# Antibody side chains at the surface of a Bacteroidales FMN-binding protein

The surface covered by the binder comprised a group of loops and an adjoining helical face on the target, an FMN-binding domain-containing protein from Bacteroidales. The binder was an antibody Fv. All structures and binding outcomes here were computed, not measured.

Target sequence: MKIRNLLLTAAAVTTAAVAMTSGGSADDVMTRSADGTYVVNTTTLAPTVKGYAGATPLKIHIKNDRVVKIEALPNRESHNLFLRAEKGLFGKWTGKHVGEASKQKVDAVSGATYSSNAIKENVKRGLSYYRKHKK

Starting design: VH: EVQLVQSGAEVKKPGASVKVSCKASGYNFTTSQMHWVRQAPGQGLEWIGGIDLLLDTTKYRRKFQGRVTMTADTSTSTVYMELSSLRSEDTAVYYCTRVTVRYGHPSLEYWGQGTLVTVSS VL: DVQVTQSPSSLSASVGDRVTITCRSSQSSGGGNGGPAPSWYLHKPGKAPQLLIYGASNRASGVPDRFSGSGSGTDFTLTISSLQPEDFATYYCLQLGYNSFTFGQGTKVEIK

Predicted complex (target, then binder):
């Protein structure tokens, strides 16, 4: 790896590092892998939605119009509270057809209401994006 | 790069309606929220409402509920705000503005140039 | 229904002065239903508002170092460390809530 980027990238890396931490690029909201799995990154889809301390962005994996996996991206929530919400909620959508998952009413996890509500909204927005932009 | 271009100034009589357009370019229109903010003479900035293009939903400030309708045409990347039953106090400059997110923080970074709506008898 | 109050409503200052404007909301911004931390805007007659600060403390691109923001909970401040001639304008804080956006009433900064 060449060093020529060090001086220019020291200033640009500081600016670019700040820009690179701005959350998902608009260009990478949804990707499709070789096996036909779509991955929807909700980082930019829920701009006014936050849990207790901040946003709760997700990656939602969808294959054959079914939710196959929900994955949390880095967030600033309390580790224990978010883990409770994750364990209590992600299974409510996993395995379901996107149409069913989009309509499902999901109760917040007791003691983790803010994280739960943010997760629910990110799932809602991620599934909406998939349904509008697949194919 | 990001541009929000609004329709021109309007003069209306009380009781009429006005429809202001905001044409967007330079970003993914269908994943964004567009909001409307006005400033009446001698007054501060006032949020009117917004349209969520991802969810196809609208939210309006309570005082405008029943008088305002926001719509979008995705084929032209244009958002519309229609305000009915106009009163003299609706005289204002109307701005469209887009919510952006930087480092997890939302803000109103991009604004249209403004549309003056004058309501006079 | 979030209420947002700025203080002062107006102030007179000279070039070089340190100016502090406060923004208080009826609901906490750092957690719960209050929504994200507020943003700050500069507005001059005949121009669209200009974003200065987002997420309570982050300067927008191209905004000079003399502008800074701070605060948490319900109380936030915008500080101009050394007022310049181009800074005479009206300043607004904005709380972007889940269901509504609420601007403060504005603070007009005038030349003394």
């Amino acid at each position: 790896m060449k060093i020529r980027n060090l001086l220019l990238t020291a200033a640009a890396v500081t600016t670019a590092a700040v820009a690179m931490t701005s959350g998902g690029s608009a260009d990478d909201v949804m990707t499709r892998s070789a096996d036909g799995t779509y991955v929807v990154n909700t980082t930019t889809l829920a701009p006014t939605v936050k849990g207790y301390a901040g946003a709760t962005p997700l990656k939602i994996h969808i294959k054959n119009d079914r939710v196959v996996k929900i994955e949390a991206l880095p967030n600033r929530e309390s580790h224990n509270l978010f883990l409770r919400a994750e364990k209590g909620l992600f299974g409510k959508w996993t395995g379901k057809h996107v149409g069913e998952a989009s309509k499902q009413k999901v109760d917040a996890v007791s003691g983790a209401t803010y994280s739960s509500n943010a997760i629910k909204e990110n799932v809602k927005r991620g599934l909406s994006y998939y349904r509008k932009h697949k194919k | 790069e990001v541009q929000l271009v609004q329709s021109g100034a309007e003069v209306k009589k009380p009781g009429a309606s006005v429809k202001v357009s905001c044409k967007a370019s330079g970003y993914n229109f269908t994943t964004s929220q567009m909001h409307w903010v006005r400033q009446a003479p001698g007054q501060g900035l006032e949020w009117i409402g917004g349209i969520d293009l991802l969810l196809d939903t609208t939210k309006y400030r309570r005082k405008f509920q029943g008088r305002v309708t926001m719509t979008a045409d995705t084929s032209t990347s244009t958002v519309y705000m229609e305000l009915s039953s106009l009163r003299s106090e609706d005289t204002a400059v109307y701005y469209c503005t887009r919510v952006t997110v930087r480092y997890g923080h939302p803000s109103l970074e991009y604004w249209g140039q403004g549309t003056l709506v004058t309501v006079s008898s | 229904d979030v209420q947002v109050t700025q203080s002062p409503s107006s102030l007179s200052a000279s070039v070089g002065d340190r100016v502090t404007i406060t923004c208080r909301s009826s609901q906490s911004s750092g957690g719960g239903n209050g929504g994200p931390a507020p943003s700050w805007y500069l507005h001059k007659p005949g121009k669209a508002p200009q974003l200065l600060i987002y997420g309570a403390s982050n300067r927008a691109s191209g905004v000079p170092d003399r502008f800074s923001g701070s605060g948490s909970g319900t109380d936030f401040t915008l500080t101009i460390s050394s007022l310049q001639p181009e800074d005479f304008a009206t300043y607004y804080c904005l709380q972007l809530g889940y269901n509504s956006f609420t601007f403060g009433q504005g603070t007009k900064v005038e030349i003394k």

Binder residues carry the prefix H: (heavy chain) or L: (light chain), and unprefixed residues belong to the target. Numbering is sequential along each chain. Each step was compared with the reference, the best design up to that point.

## 1. H:Leu54Trp

As far as predicted binding went, H:Leu54Trp was detrimental. It put a bulky indole in place of a branched aliphatic side chain in CDR-H2. Neither design could be placed reliably on the target, so no contact explained the loss, and the start remained the reference.

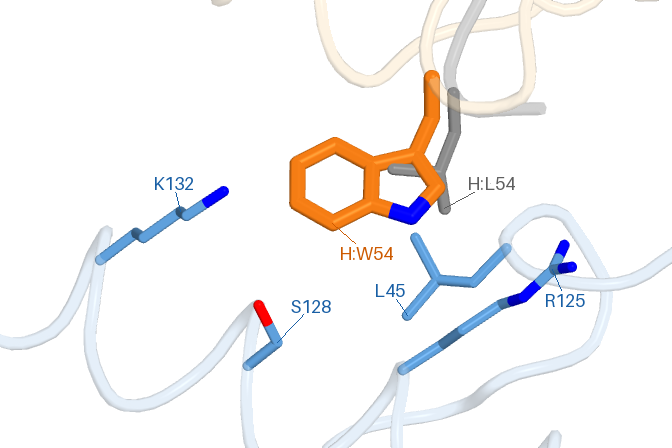
H:Leu54Trp, with the old binder overlaid on the new pose, the old side chain gray, the new one orange, and target residues Leu45, Arg125, Ser128 and Lys132 blue. Throughout, dashed lines are the polar contacts of just the one model drawn; some don't hold up in repeat predictions, and the text doesn't count them.

## 2. H:Tyr103Gly/L:Pro36Tyr

The computed consequence of H:Tyr103Gly/L:Pro36Tyr was roughly unchanged binding. CDR-H3 lost an aromatic ring and CDR-L1 gained one, but the binding geometry stayed uncertain. Neither change was kept.

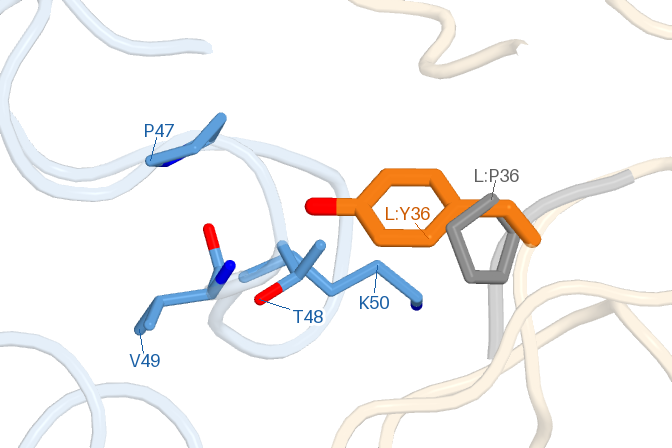
L:Pro36Tyr beside Pro47, Thr48, Val49 and Lys50, with the old binder overlaid on the new pose.

## 3. H:Leu54Phe

When H:Leu54Phe was modeled, the complex was destabilized. No trustworthy geometry emerged, although the agreement with tryptophan suggested that this position disfavored aromatic rings. Leucine was retained.

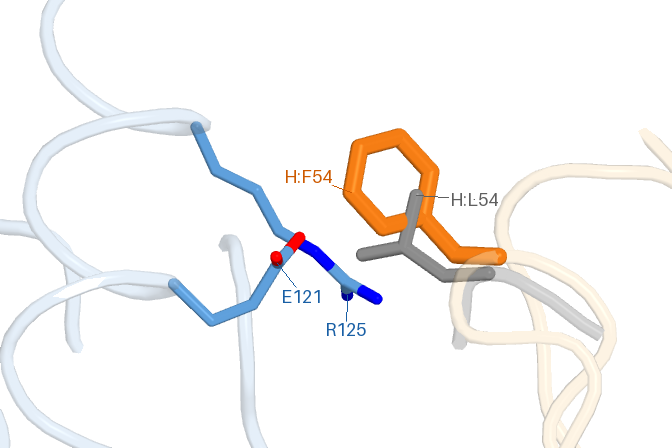
H:Leu54Phe beside Glu121 and Arg125, with the old binder overlaid on the new pose.

## 4. H:Tyr103Gly/H:Gly104Leu

Relative to the reference, H:Tyr103Gly/H:Gly104Leu made the predicted interaction stronger. A defined pose appeared, with H:Leu104 resting against Pro57 and H:Gly103 grazing Thr43. Leucine plausibly suited the nonpolar proline ring, although neither change was tested alone. Both were carried forward.

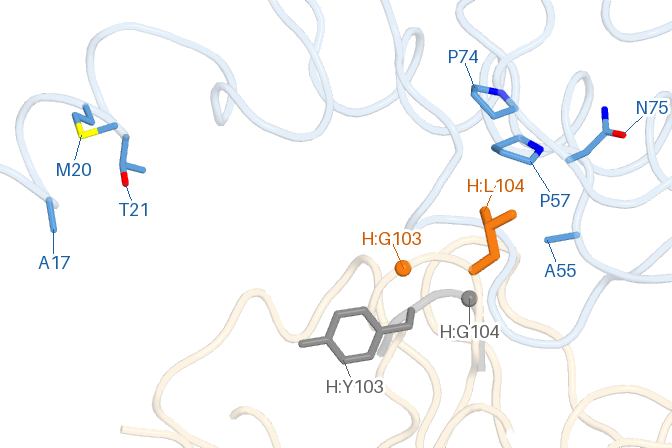
H:Tyr103Gly/H:Gly104Leu among target residues including Ala55, Pro57, Pro74 and Asn75.

## 5. L:Ala37Asp

For predicted binding, L:Ala37Asp was highly beneficial. The alanine had made no persistent contact, whereas the aspartate formed salt bridges with Lys50 and Arg76, so charge complementarity probably drove the gain. Elsewhere, L:Tyr98 came to lie against Val49 and Glu121 and hydrogen-bonded to the latter, while H:Gln33 ceased packing against Pro47 and L:Pro36 against Lys50. This variant became the reference.

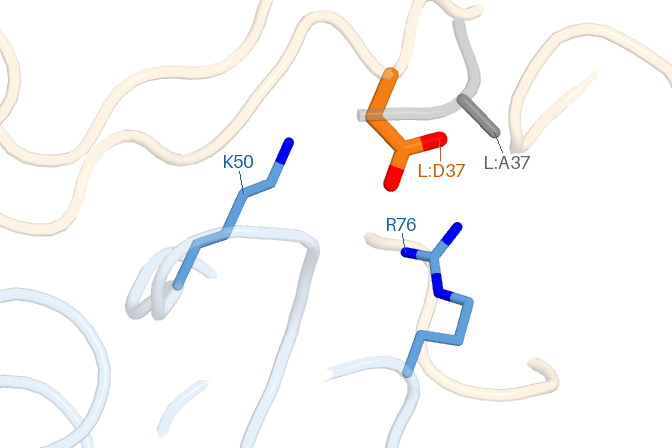
L:Ala37Asp with Lys50 and Arg76.

## 6. H:Asp52Tyr/H:Leu54Tyr

The predicted consequence of H:Asp52Tyr/H:Leu54Tyr was greatly weakened binding. H:Asp52 had formed a salt bridge with Arg125, and its uncharged replacement found no lasting partner. H:Leu54 had nestled among Leu45, Arg125, Ser128 and Tyr129, its backbone hydrogen-bonded to Lys132. Tyrosine there kept only Leu45 and Tyr129, adding a hydrogen bond to the Leu45 backbone.

The binder also shifted, drawing H:Leu55 off Lys124 and bringing H:Lys59 near the likewise positive Arg125. Poorer packing and poorer charge pairing may both have contributed, and the pair was discarded.

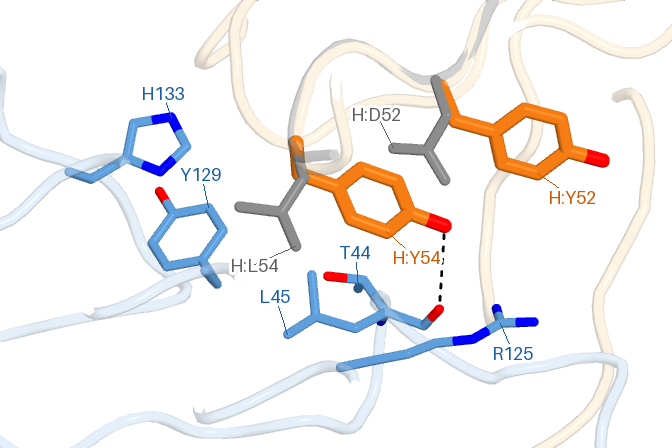
H:Asp52Tyr/H:Leu54Tyr near Leu45, Arg125 and Tyr129, with the old binder overlaid on the new pose.

## 7. L:Leu96Ile

When L:Leu96Ile was modeled, the complex was stabilized. Leucine at this CDR-L3 position had only brushed Lys50, whereas isoleucine packed against Thr48. Because the two are isomers, the gain probably reflected shape, with branching nearer the backbone fitting the target loop better. The change was kept.

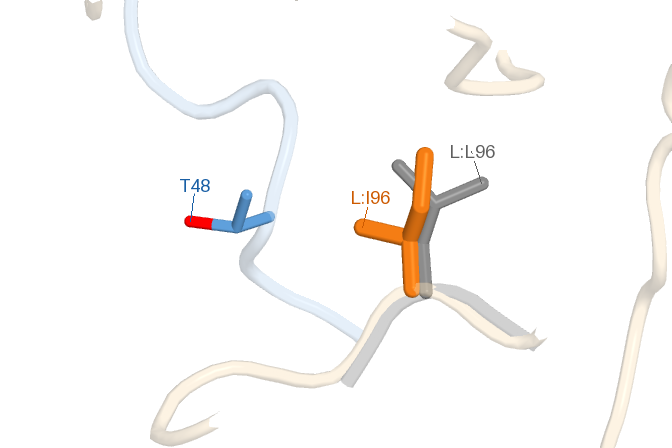
L:Leu96Ile with Thr48.

## 8. L:Gly31Ile

Relative to the reference, L:Gly31Ile made the computed interaction neither stronger nor weaker. A marginal contact with Tyr114 gave way to packing against Asn117, a polar partner that perhaps offered isoleucine little. Glycine stayed.

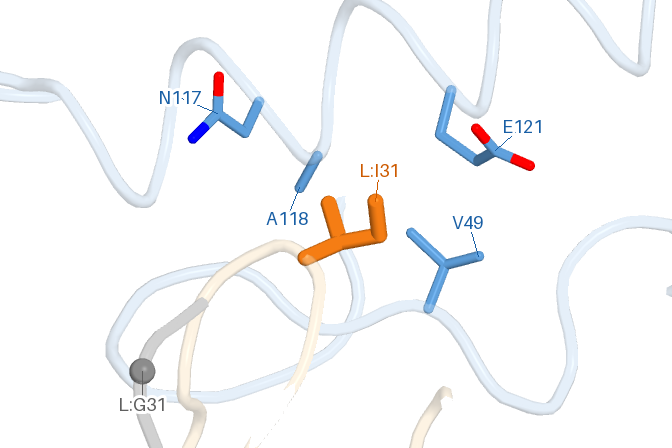
L:Gly31Ile near Val49, Asn117, Ala118 and Glu121, with the old binder overlaid on the new pose.

## 9. L:Gly31His/L:Asp37Pro

In terms of predicted binding, L:Gly31His/L:Asp37Pro was detrimental. Histidine lay against Tyr52, where glycine had only skimmed Tyr114, but proline forfeited the aspartate's salt bridge, made in this reference with Arg76. In the altered pose, the L:Gly32 backbone gained hydrogen bonds to Lys50 and Tyr52, while L:Ile96 left Thr48. The lost charge may have outweighed the new contacts, though the changes were not separated. Neither was kept.

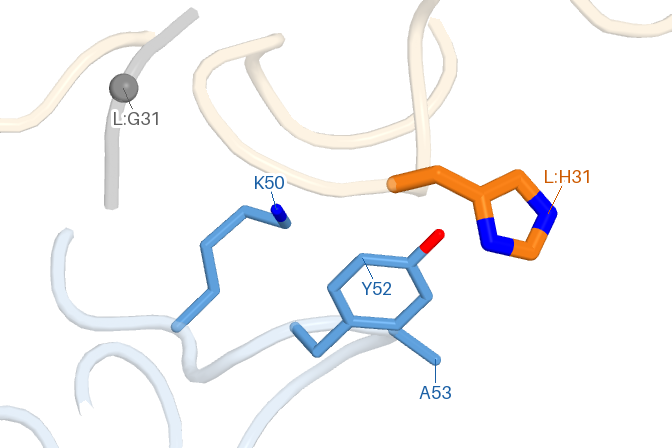
L:Gly31His near Lys50, Tyr52 and Ala53, with the old binder overlaid on the new pose.

## 10. L:Gly97Val

L:Gly97Val resulted in much weaker predicted binding. Glycine had lightly touched Thr48, and valine made no stable contact. The neighboring L:Tyr98 lost both its packing and its hydrogen bond with Glu121, although L:Asn99 gained a hydrogen bond to Thr48. Glycine probably permitted a CDR-L3 conformation that β-branched valine could not adopt, and it was retained.

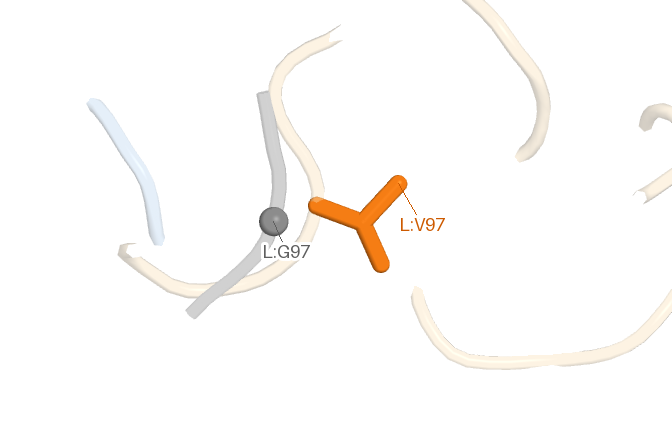
L:Gly97Val, with no target residue near enough to be drawn.

## 11. H:Leu53Tyr/L:Gly97Arg

Modeling H:Leu53Tyr/L:Gly97Arg gave a less stable complex. Tyrosine preserved the backbone hydrogen bond to Lys132, and arginine, like glycine, scarcely reached Thr48. The pose moved and H:Gln33 regained Pro47, so the contacts did not explain the decline. The reference stood.

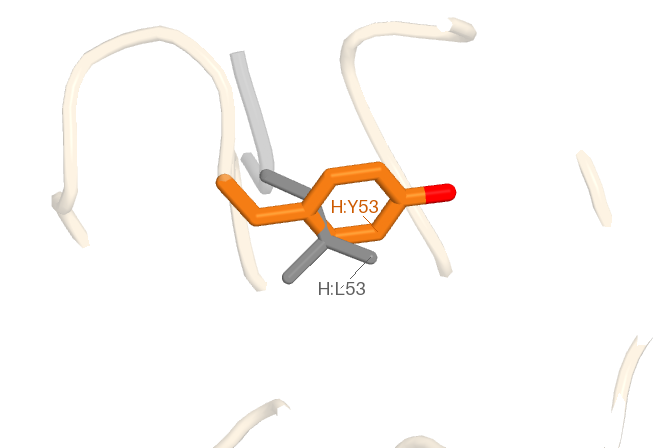
H:Leu53Tyr, with no target residue near enough to be drawn.

## 12. L:Asp37Ala/L:Tyr98Gly

Compared with the reference, L:Asp37Ala/L:Tyr98Gly made the predicted interaction far weaker. Alanine gave up the salt bridge with Arg76. Removing the tyrosine ring abolished packing against Val49 and Glu121 and the hydrogen bond to Glu121, leaving a faint contact with Thr48. The binder moved, and L:Asn99 hydrogen-bonded to Thr48. Step 5 implied that losing the aspartate was costly, but the tyrosine's share remained unresolved. Both changes were dropped.

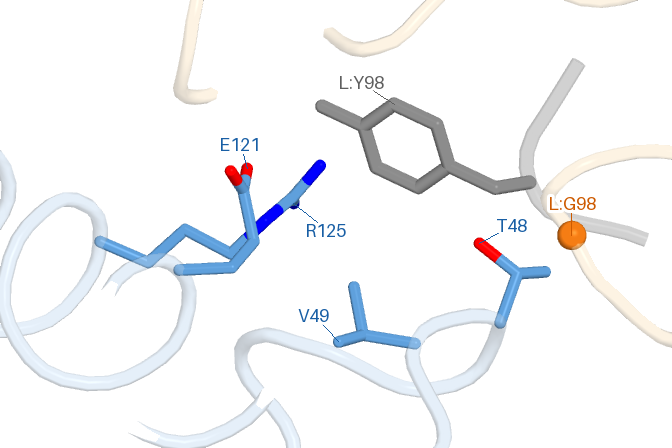
L:Tyr98Gly with Thr48, Val49, Glu121 and Arg125.

## 13. L:Gly31Phe

As far as computed binding went, L:Gly31Phe was neutral. Glycine's slight contact with Tyr114 disappeared, and the ring found no consistent partner. Together with step 8, this suggested a position that tolerated hydrophobic bulk without profiting from it. The reference was unchanged.

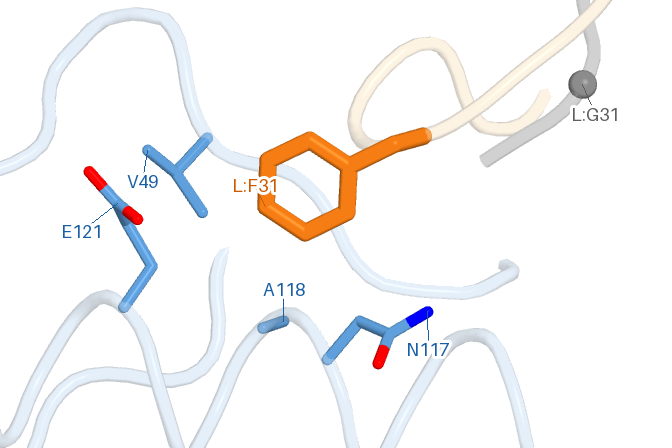
L:Gly31Phe near Val49, Asn117, Ala118 and Glu121, with the old binder overlaid on the new pose.

## 14. H:Asn28Met/L:Gly35Ala

The predicted consequence of H:Asn28Met/L:Gly35Ala was strengthened binding. In CDR-H1, asparagine had merely skirted Asp27, Tyr129 and His133, whereas the longer, nonpolar methionine packed against Tyr129. In CDR-L1, glycine had grazed Tyr52, and alanine formed a main-chain hydrogen bond with the Ala53 backbone, perhaps by restricting a flexible loop. The pose shifted, and neither change could be credited alone. Both entered the reference.

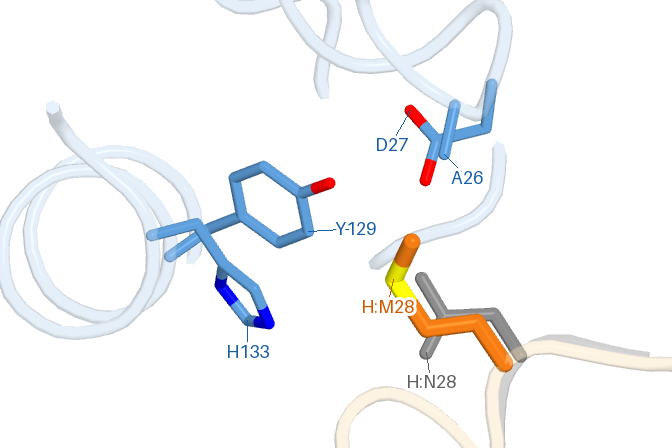
H:Asn28Met with Ala26, Asp27, Tyr129 and His133.

## 15. H:Leu54Met/L:Phe101Ser

When H:Leu54Met/L:Phe101Ser was modeled, the complex was destabilized. Methionine reproduced the contacts of leucine, but the small, polar serine lost the phenylalanine's packing against Thr48. The binder repositioned, gaining some CDR-H1 packing while losing the salt bridge from H:Asp56 to Lys132 and the backbone bonds from L:Gly34 to Gly51 and L:Ala35 to Ala53. The missing ring was a plausible but unproven cause. Neither change was retained.

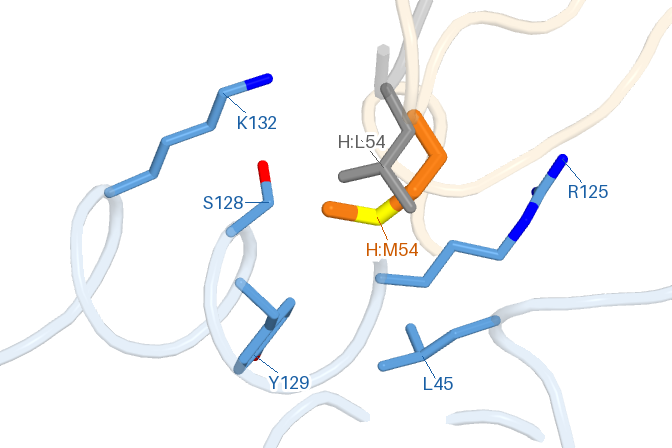
H:Leu54Met with Leu45, Arg125, Ser128, Tyr129 and Lys132.

## 16. H:Gln33Met/L:Ala35Trp

Relative to the reference, H:Gln33Met/L:Ala35Trp made the predicted interaction much weaker. Methionine exchanged glutamine's hydrogen bond to Thr48 for packing against Pro47 and Thr48. Tryptophan lay against Lys50 and Gly54 but lost the backbone bond to Ala53. Despite further new CDR-H1 contacts, L:Gly34 lost its bond to Gly51, and Lys50 lost both its salt bridge with L:Asp37 and its packing with H:Pro106. Added nonpolar contact apparently could not replace these interactions, and the pair was rejected.

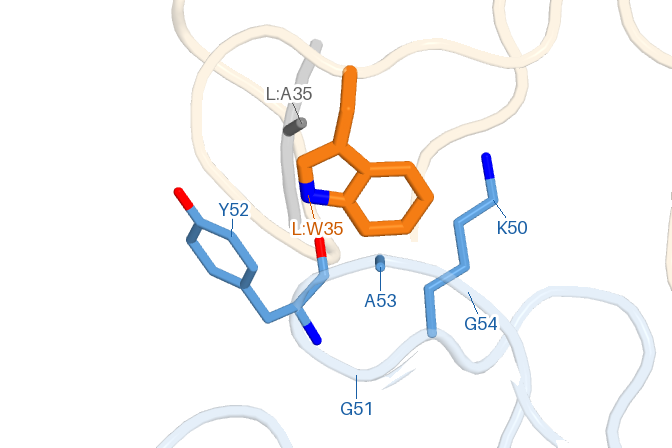
L:Ala35Trp with Lys50, Gly51, Tyr52, Ala53 and Gly54.

## The best design and the preferences of the target

The best design was that of step 14, which carried H:Asn28Met/H:Tyr103Gly/H:Gly104Leu and L:Gly35Ala/L:Ala37Asp/L:Leu96Ile and was predicted to bind far better than the start.

Final design: VH: EVQLVQSGAEVKKPGASVKVSCKASGYMFTTSQMHWVRQAPGQGLEWIGGIDLLLDTTKYRRKFQGRVTMTADTSTSTVYMELSSLRSEDTAVYYCTRVTVRGLHPSLEYWGQGTLVTVSS VL: DVQVTQSPSSLSASVGDRVTITCRSSQSSGGGNGAPDPSWYLHKPGKAPQLLIYGASNRASGVPDRFSGSGSGTDFTLTISSLQPEDFATYYCLQIGYNSFTFGQGTKVEIK

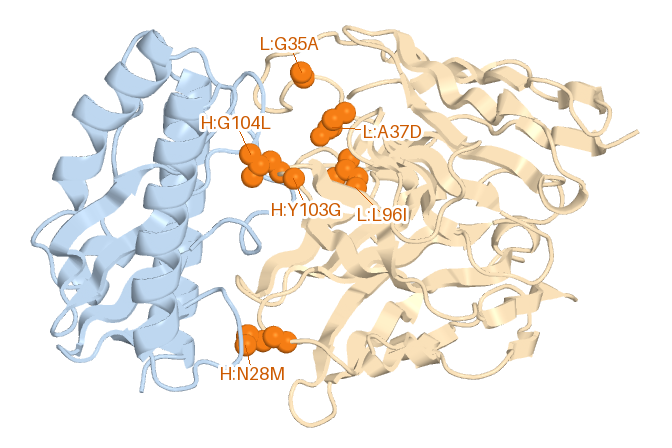
The final complex, with the target pale blue, the binder pale orange and the side chains differing from the start as orange spheres.

Along the target loops, the predictions favored an acidic residue at L:37 within reach of Lys50 or Arg76, the largest gain traced to a single change. Around Thr48 they favored β-branched L:Ile96, accompanied by aromatic L:Phe101 and hydrogen-bonding H:Gln33. Aliphatic side chains covered the prolines, H:Val99 and H:Val101 at Pro47 and H:Leu104 at Pro57, while the small L:Gly34 and L:Ala35 paired with the target backbone.

On the helical face, the favored design combined acidic and nonpolar groups. H:Asp52 and H:Asp56 paired with Arg125 and Lys132, H:Leu54 and H:Leu55 lay along the helix, H:Met28 and H:Thr31 met Tyr129, and L:Tyr98 spanned Val49 and Glu121.

Hydrophobic bulk at L:31 brought no predicted benefit. The predictions disfavored aromatic rings at H:54 and replacement of L:Gly97, especially by valine. On the less direct evidence of paired changes, they also disfavored removing the salt bridges, stripping the CDR-L3 rings, or trading hydrogen bonds with the target loop for larger nonpolar side chains.